Side-chain replacements in an antibody Fv against a YlxR domain-containing protein

The target is a YlxR domain-containing protein: MIDCNPTIVRFCVACRQLINRCRLLRVTRDYEYGIVIEKGVGRSAYICSHHVCIIEAYHKKRLQRALHCQVADTTYAALEQRLQCNGCRR

The starting Fv, numbered sequentially along each chain, is: VH: EVQLVESGGGLVQPGGSLRLSCAASGFTSNPLDVHWVRQAPGKGLEWVASIFTVLGYYSYADSVKGRFTISADTSKNTAYLQMNSLRAEDTAVYYCARPSDDGDPFALDYWGQGTLVTVSS VL: DIQMTQSPSSLSASVGDRVTITCRASQSFTYLFAWYQQKPGKAPKLLIYSASTLQSGVPSRFSGSRSGTDFTLTISSLQPEDFATYYCQQNDRENLFESTFGQGTKVEIK

Backbone model:
Amino acid sequence: MIDCNPTIVRFCVACRQLINRCRLLRVTRDYEYGIVIEKGVGRSAYICSHHVCIIEAYHKKRLQRALHCQVADTTYAALEQRLQCNGCRR
Amino acid sequence: EVQLVESGGGLVQPGGSLRLSCAASGFTSNPLDVHWVRQAPGKGLEWVASIFTVLGYYSYADSVKGRFTISADTSKNTAYLQMNSLRAEDTAVYYCARPSDDGDPFALDYWGQGTLVTVSS
Amino acid sequence: DIQMTQSPSSLSASVGDRVTITCRASQSFTYLFAWYQQKPGKAPKLLIYSASTLQSGVPSRFSGSRSGTDFTLTISSLQPEDFATYYCQQNDRENLFESTFGQGTKVEIK
């Protein structure tokens, strides 16, 4: 079980609410590696680890707006795949 | 101009099969996410199936699970509904529909004109 | 299994009347709620999404609201072109990818 630090909160770009960081996925515009998930250094956006928020962000291009760049469809697919394997992380 | 065009409807006997197509044109940014909604003569709207090609979701109404298969060919910008083991209660006009880019993901702003499927002996 | 109860099933009203159509969801987990207008022989047209947001190009006499599990479509001053059947649609957070439509309300102009 992953520990959750309840004092760390960030805005979700999809639902625009303050959410505990442990319930969010971080997407970063890394200067060297481009758009990366849960890693990298640079401008970041956060999105709830929930189907509702990922489909909303995908549909309304919320990551593109937050990161000020193009975001490939494969990035959104990777976010969704992480939800399906969220319990697989050990 | 955004357009959705259904095709493939027709008359078929019970137990038969049909494949419906939904050709999309004029969409500038979104991959092929398509919803099938049907309407029996004189009846209301019934959601049938949805495909979200990039996110990898496929969903079906209980009334069609195991008999219908939704698919898409993104290179042709076309979605398909394969209908097998057809029954009289499948008789309906079948619409394909999509959300707009700036609306809710299930709020269906674009609709085709429908294709009639008649299942009759 | 989520059920939608749409009422009334039909109504008759005069031009200028205020018309109210209600859909009740069986559970409070509704995520998406939309209203559609359908005229005979035509595909449905989206009127309202997110329960209360007016779709572009839809006249301002249409409005939507939510109170708990009750969703309401209001036409503030009925016009002759509003003769149509109206449907609600919802997607619930627990079964996000399964849409449910109400059974429809036929609005007839006297």

All structures and outcomes here come from computation, and none has been measured.

1. Heavy-chain p.Tyr57Lys and p.Asp101Leu replace a tyrosine that packs against and hydrogen-bonds to target His51 and Glu80, and an aspartate grazing target His59 and Lys60. The variant ranks worse than the starting design, which remains the reference. It cannot be placed reliably, so loss of the ring is only a possible cause.

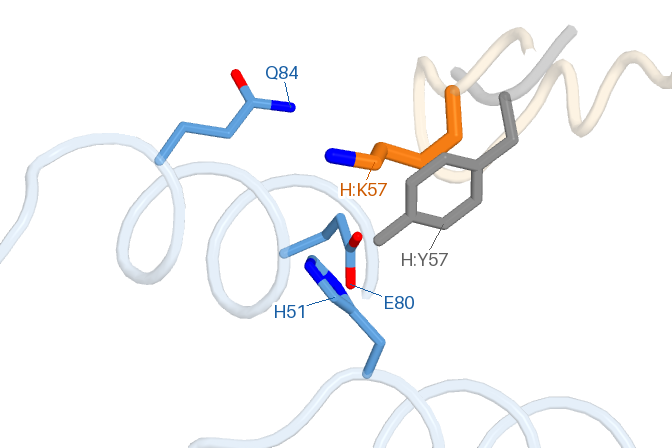
Heavy-chain p.Tyr57Lys near target His51, Glu80 and Gln84, with the old side chain gray, the new orange and target residues blue. Here and below, any dashes link polar atoms that lie close in one sampled model; some don't hold up in repeat predictions, and the text doesn't count them.

2. Heavy-chain p.Ser29Leu alters a residue without steady contact, and heavy-chain p.Gly103Ile one whose backbone hydrogen-bonds to target His59. Predicted affinity decreases. The pose is uncertain, but a branched side chain may distort a turn that glycine permits.

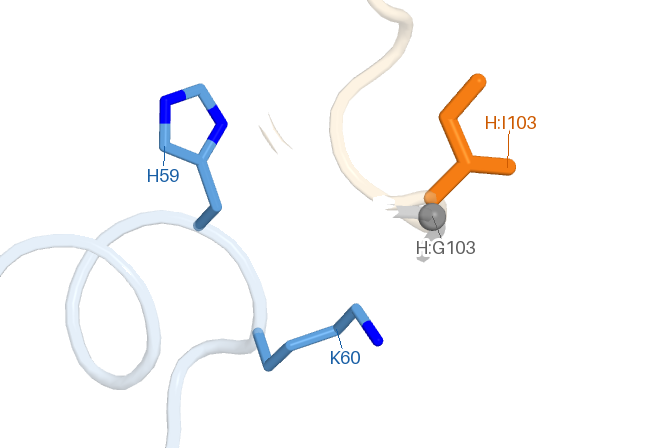
Heavy-chain p.Gly103Ile near target His59 and Lys60.

3. Light-chain p.Phe97Val shrinks a side chain resting on target His51. Predicted affinity increases greatly, making this the reference. Valine reaches target His51 and Val52, while heavy-chain Leu55, Tyr57 and Pro105 gain packing on target Ile54, Ile55 and Glu56, respectively. The smaller residue probably lets the Fv settle more closely, although light-chain Tyr31 loses its hydrogen bond to target Glu56.

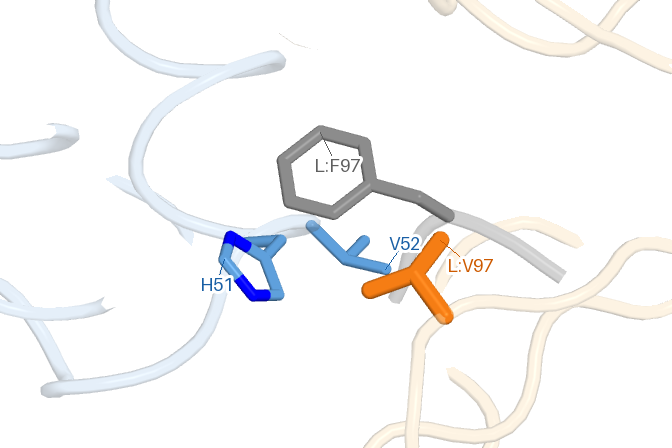
Light-chain p.Phe97Val near target His51 and Val52, with the old binder superposed on the new pose.

4. Heavy-chain p.Asp104Ser removes a carboxylate that forms a salt bridge with target Lys60 but lies near the like-charged Glu56. The variant comes out behind in the prediction. Serine only skims target Glu56 and His59, suggesting that the bridge outweighs the repulsion.

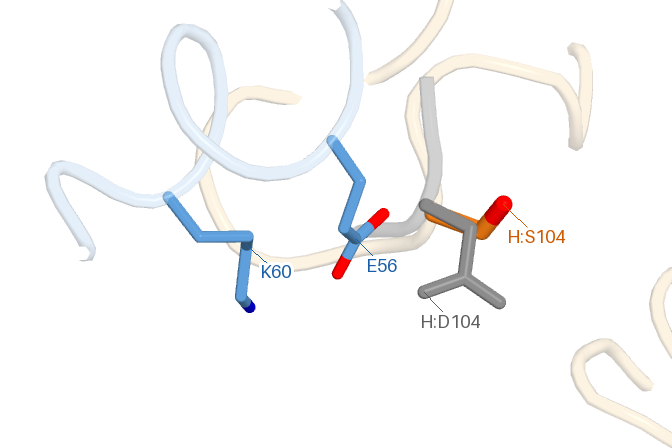
Heavy-chain p.Asp104Ser near target Glu56 and Lys60.

5. Heavy-chain p.Phe52Glu replaces a ring lying on target Ile55, and light-chain p.Glu94Leu a residue brushing target Arg23. The pair ranks far worse. No dependable pose emerges, though a charge beside hydrophobic isoleucine is plausibly costly.

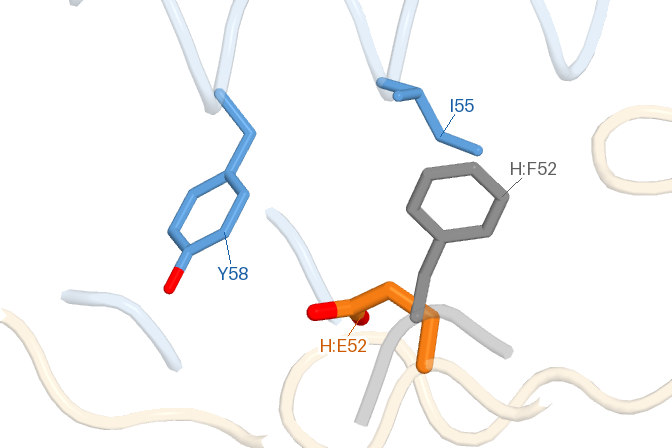
Heavy-chain p.Phe52Glu near target Ile55 and Tyr58.

6. Heavy-chain p.Pro31Ala and p.Asp101Glu change a proline grazing target Tyr58 and an aspartate with a backbone hydrogen bond to target His59. This step comes out ahead in the prediction, and both replacements are kept. Alanine packs against Tyr58, while glutamate scarcely reaches His59. Heavy-chain Asn30 and light-chain Tyr31 gain hydrogen bonds to target Asp73 and Glu56, respectively. Removing proline may relax its loop, but neither replacement is tested alone.

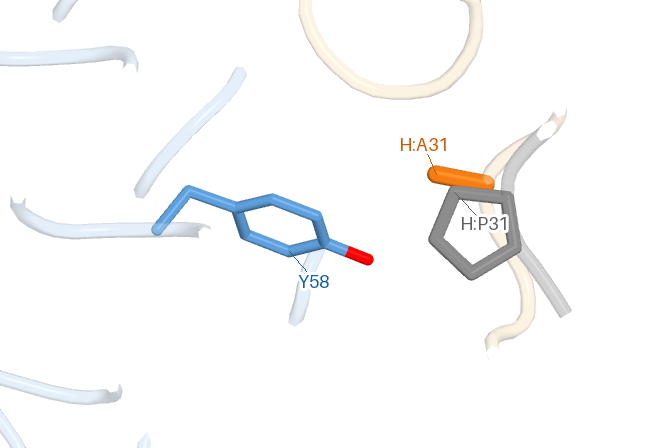
Heavy-chain p.Pro31Ala near target Tyr58.

7. Heavy-chain p.Tyr57Phe removes the hydroxyl from a ring against target His51 and Glu80, while light-chain p.Leu32Phe enlarges a residue lacking steady contact. The variant ranks better and becomes the reference. Heavy-chain Phe57 keeps both partners and adds target Ile55, and light-chain Phe32 meets target Val52 and Glu56. Broader aromatic packing may explain the joint gain.

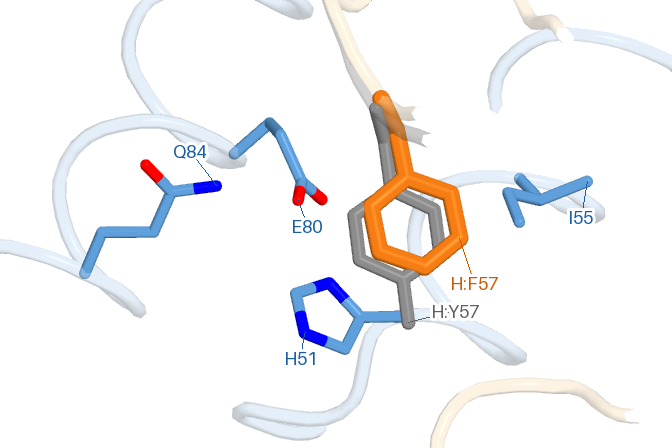
Heavy-chain p.Tyr57Phe near target His51, Ile55, Glu80 and Gln84.

8. Heavy-chain p.Ala31Tyr and p.Val54His enlarge two residues against target Tyr58, the valine also touching target Asp73. Predicted affinity decreases sharply. Tyrosine retains Tyr58 and hydrogen-bonds to target His59, but histidine makes only glancing contacts, and light-chain Tyr31 loses target Glu56. The added bulk may displace the Fv.

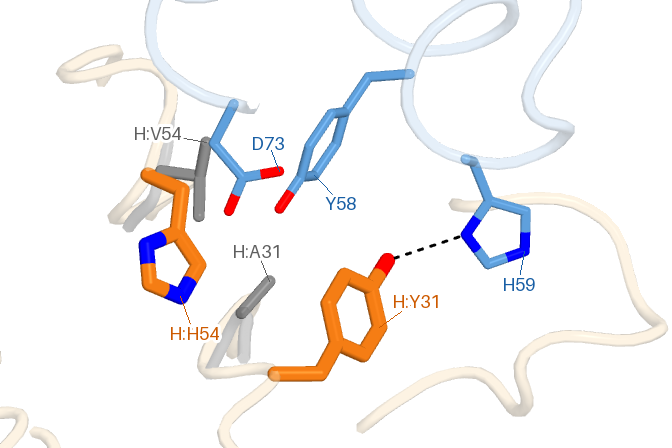
Heavy-chain p.Val54His and p.Ala31Tyr near target Tyr58, His59 and Asp73.

9. This step combines light-chain p.Tyr31Asp, p.Arg93Tyr, p.Leu96Lys and p.Val97Phe. Tyr31 covers target Cys15, Val52 and Glu56, Val97 covers target His51, Val52 and Ile55, and the other two make marginal contacts. The combination ranks worse. The new tyrosine packs against target His50 and Val52, but aspartate has no steady partner, lysine and phenylalanine merely brush the surface, and heavy-chain Asp104 loses its salt bridge. These losses probably outweigh the gains.

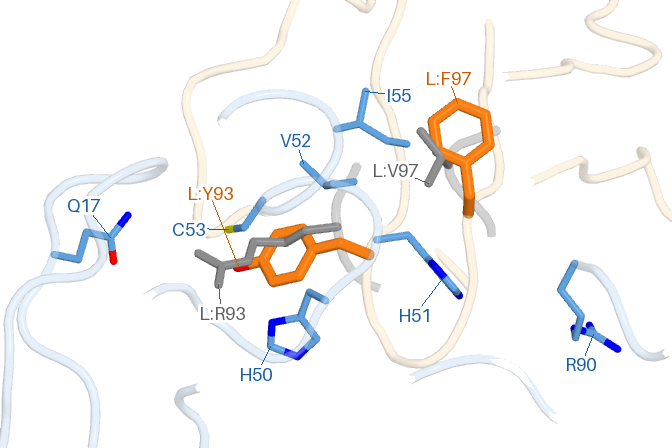
Light-chain p.Arg93Tyr and p.Val97Phe near target His50, His51, Val52 and Ile55.

10. Heavy-chain p.Phe57Tyr restores the hydroxyl to the ring on target His51, Ile55 and Glu80. Heavy-chain p.Leu108Phe and light-chain p.Asn91Thr and p.Asn95Glu alter residues without steady contacts. Predicted affinity increases, and all four enter the reference. The tyrosine keeps the same partners, the glutamate grazes target His51, and light-chain Tyr31 adds target Cys53. These small changes do not clearly explain the gain.

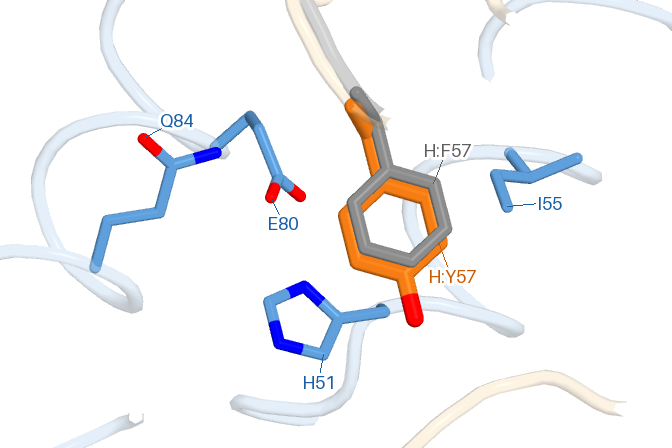
Heavy-chain p.Phe57Tyr near target His51, Ile55, Glu80 and Gln84.

11. Heavy-chain p.Phe52Ser and p.Val54Pro replace the ring on target Ile55 and the valine on target Tyr58 and Asp73. The prediction puts this variant far behind. Proline keeps valine's partners, but serine makes no lasting contact, and heavy-chain Ala31 and Leu55 lose target Tyr58 and Ile54, respectively. Either the missing ring or a constrained backbone could loosen this patch.

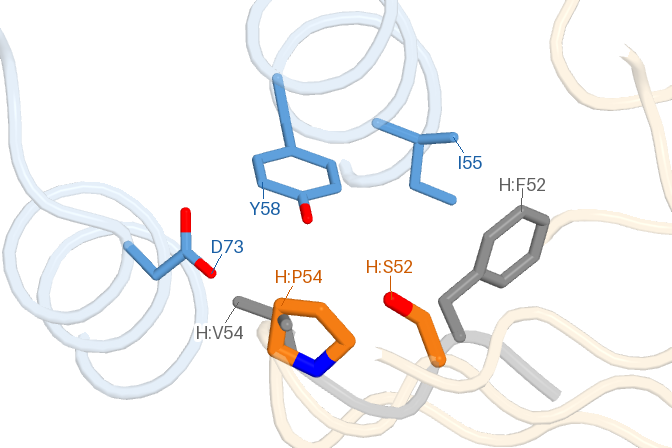
Heavy-chain p.Val54Pro and p.Phe52Ser near target Ile55, Tyr58 and Asp73.

12. Heavy-chain p.Tyr57Glu accompanies light-chain p.Tyr31His, p.Leu96Trp and p.Val97Tyr. Heavy-chain Tyr57 and light-chain Val97 share target His51 and Ile55, light-chain Tyr31 hydrogen-bonds to target Glu56 and the Cys15 backbone, and the leucine has no steady partner. Predicted affinity decreases greatly. Without a trustworthy pose, lost aromatic packing and crowding around target His51 remain conjectures.

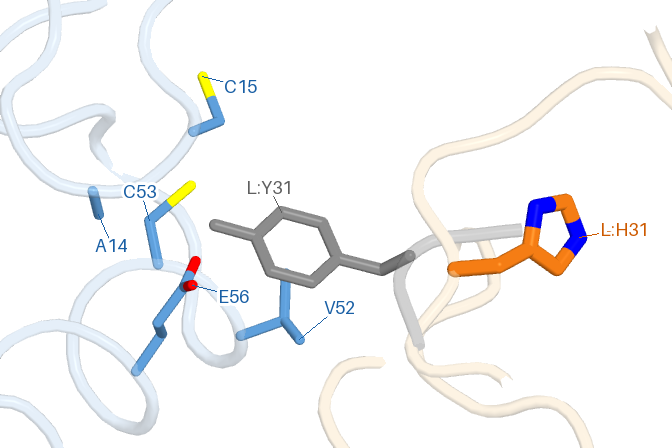
Light-chain p.Tyr31His near target Cys15, Val52, Cys53 and Glu56, with the variant superposed on the earlier pose.

13. Heavy-chain p.Leu55Ala, p.Ser100Gln and p.Gly103Asp join light-chain p.Tyr31His. The leucine sits among target Ile54, Ile55, Tyr58, Tyr76 and Glu80, the serine and glycine backbones hydrogen-bond to target His59, and the tyrosine spans target Cys15, Val52, Cys53 and Glu56. The result ranks far worse. Alanine hardly reaches the target, both His59 bonds disappear, and the new histidine retains only Val52 and Glu56. Several of these losses probably contribute.

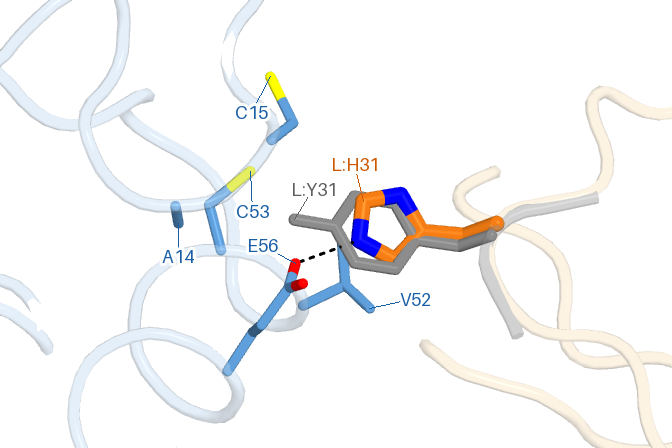
Light-chain p.Tyr31His near target Ala14, Cys15, Val52, Cys53 and Glu56.

14. Heavy-chain p.Tyr57Ser, p.Glu101Leu and p.Pro105Asn come with light-chain p.Phe32Tyr. On the target, the tyrosine covers His51, Ile55 and Glu80, the glutamate grazes His59, the proline meets Ile55 and His59, and the phenylalanine meets Val52 and Glu56. This step comes out far behind in the prediction. Its placement is unresolved, but small polar residues may cover target Ile55 poorly.

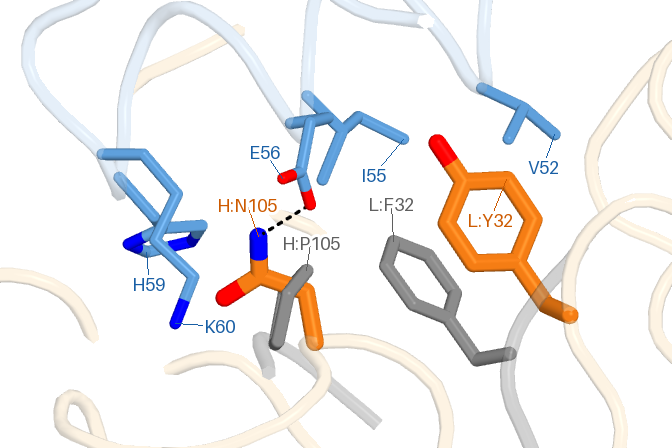
Heavy-chain p.Pro105Asn and light-chain p.Phe32Tyr near target Val52, Ile55, Glu56, His59 and Lys60.

15. Heavy-chain p.Phe52Leu, p.Leu55Tyr and p.Tyr57Glu change three residues around target Ile55, while light-chain p.Leu96Pro changes one without steady contact. Predicted affinity decreases steeply. No reliable structure results, though the altered shapes and added charge may disrupt the hydrophobic cluster.

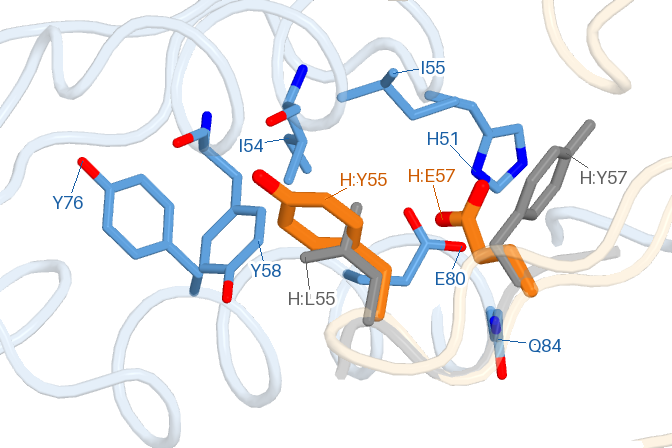
Heavy-chain p.Leu55Tyr and p.Tyr57Glu near target His51, Ile55, Tyr76 and Glu80, with the variant superposed on the earlier pose.

16. Light-chain p.Arg93Asn shortens a side chain that skims target Cys15, Gln17, Cys48, His50, Val52 and Cys53. Predicted affinity is essentially unchanged, and the reference stands. A backbone hydrogen bond to target His50 appears, while light-chain Val97 loses target Ile55. These changes may offset each other, and the arginine seems dispensable.

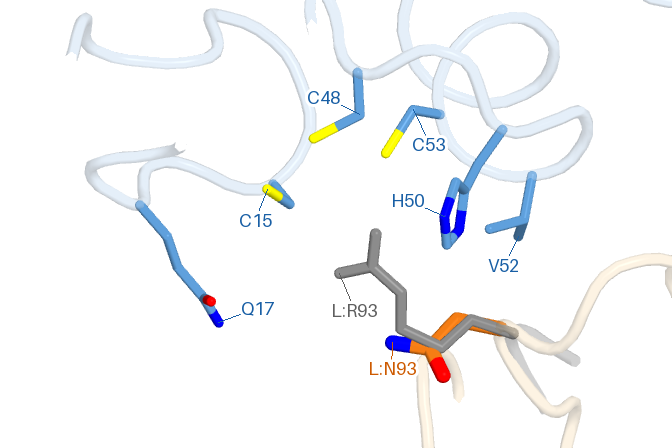
Light-chain p.Arg93Asn near target Cys15, Gln17, Cys48, His50, Val52 and Cys53.

The best design, from step 10, ranks far better than the start and has a confidently predicted interface. It carries heavy-chain p.Pro31Ala, p.Asp101Glu and p.Leu108Phe, with light-chain p.Leu32Phe, p.Asn91Thr, p.Asn95Glu and p.Phe97Val.

Its sequence is: VH: EVQLVESGGGLVQPGGSLRLSCAASGFTSNALDVHWVRQAPGKGLEWVASIFTVLGYYSYADSVKGRFTISADTSKNTAYLQMNSLRAEDTAVYYCARPSEDGDPFAFDYWGQGTLVTVSS VL: DIQMTQSPSSLSASVGDRVTITCRASQSFTYFFAWYQQKPGKAPKLLIYSASTLQSGVPSRFSGSRSGTDFTLTISSLQPEDFATYYCQQTDREELVESTFGQGTKVEIK

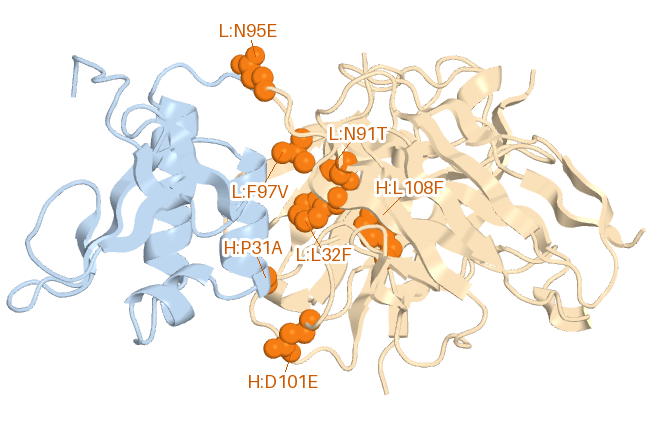
The final complex, with the target pale blue, the binder pale orange and side chains differing from the start as orange spheres.

The predictions favor close hydrophobic packing on the target's helical surface around His51, Val52, Ile55 and Tyr58. Heavy-chain Phe52, Leu55, Pro105 and a tyrosine or phenylalanine at 57 surround target Ile55, with compact heavy-chain Ala31 and Val54 beside target Tyr58. Light-chain Tyr31 and Phe32 cover target Val52 and Glu56, and valine in place of phenylalanine at light-chain 97 gives the only gain traced to a single replacement. The favored polar contacts are backbone hydrogen bonds from heavy-chain Ser100 and Gly103 to target His59, and the salt bridge from heavy-chain Asp104 to target Lys60. The predictions disfavor removing that bridge. On evidence from combined replacements, they also disfavor charged or small polar residues at heavy-chain 52 and 57, added bulk at heavy-chain 31 and 54, and replacement of heavy-chain Leu55, heavy-chain Gly103 or light-chain Tyr31.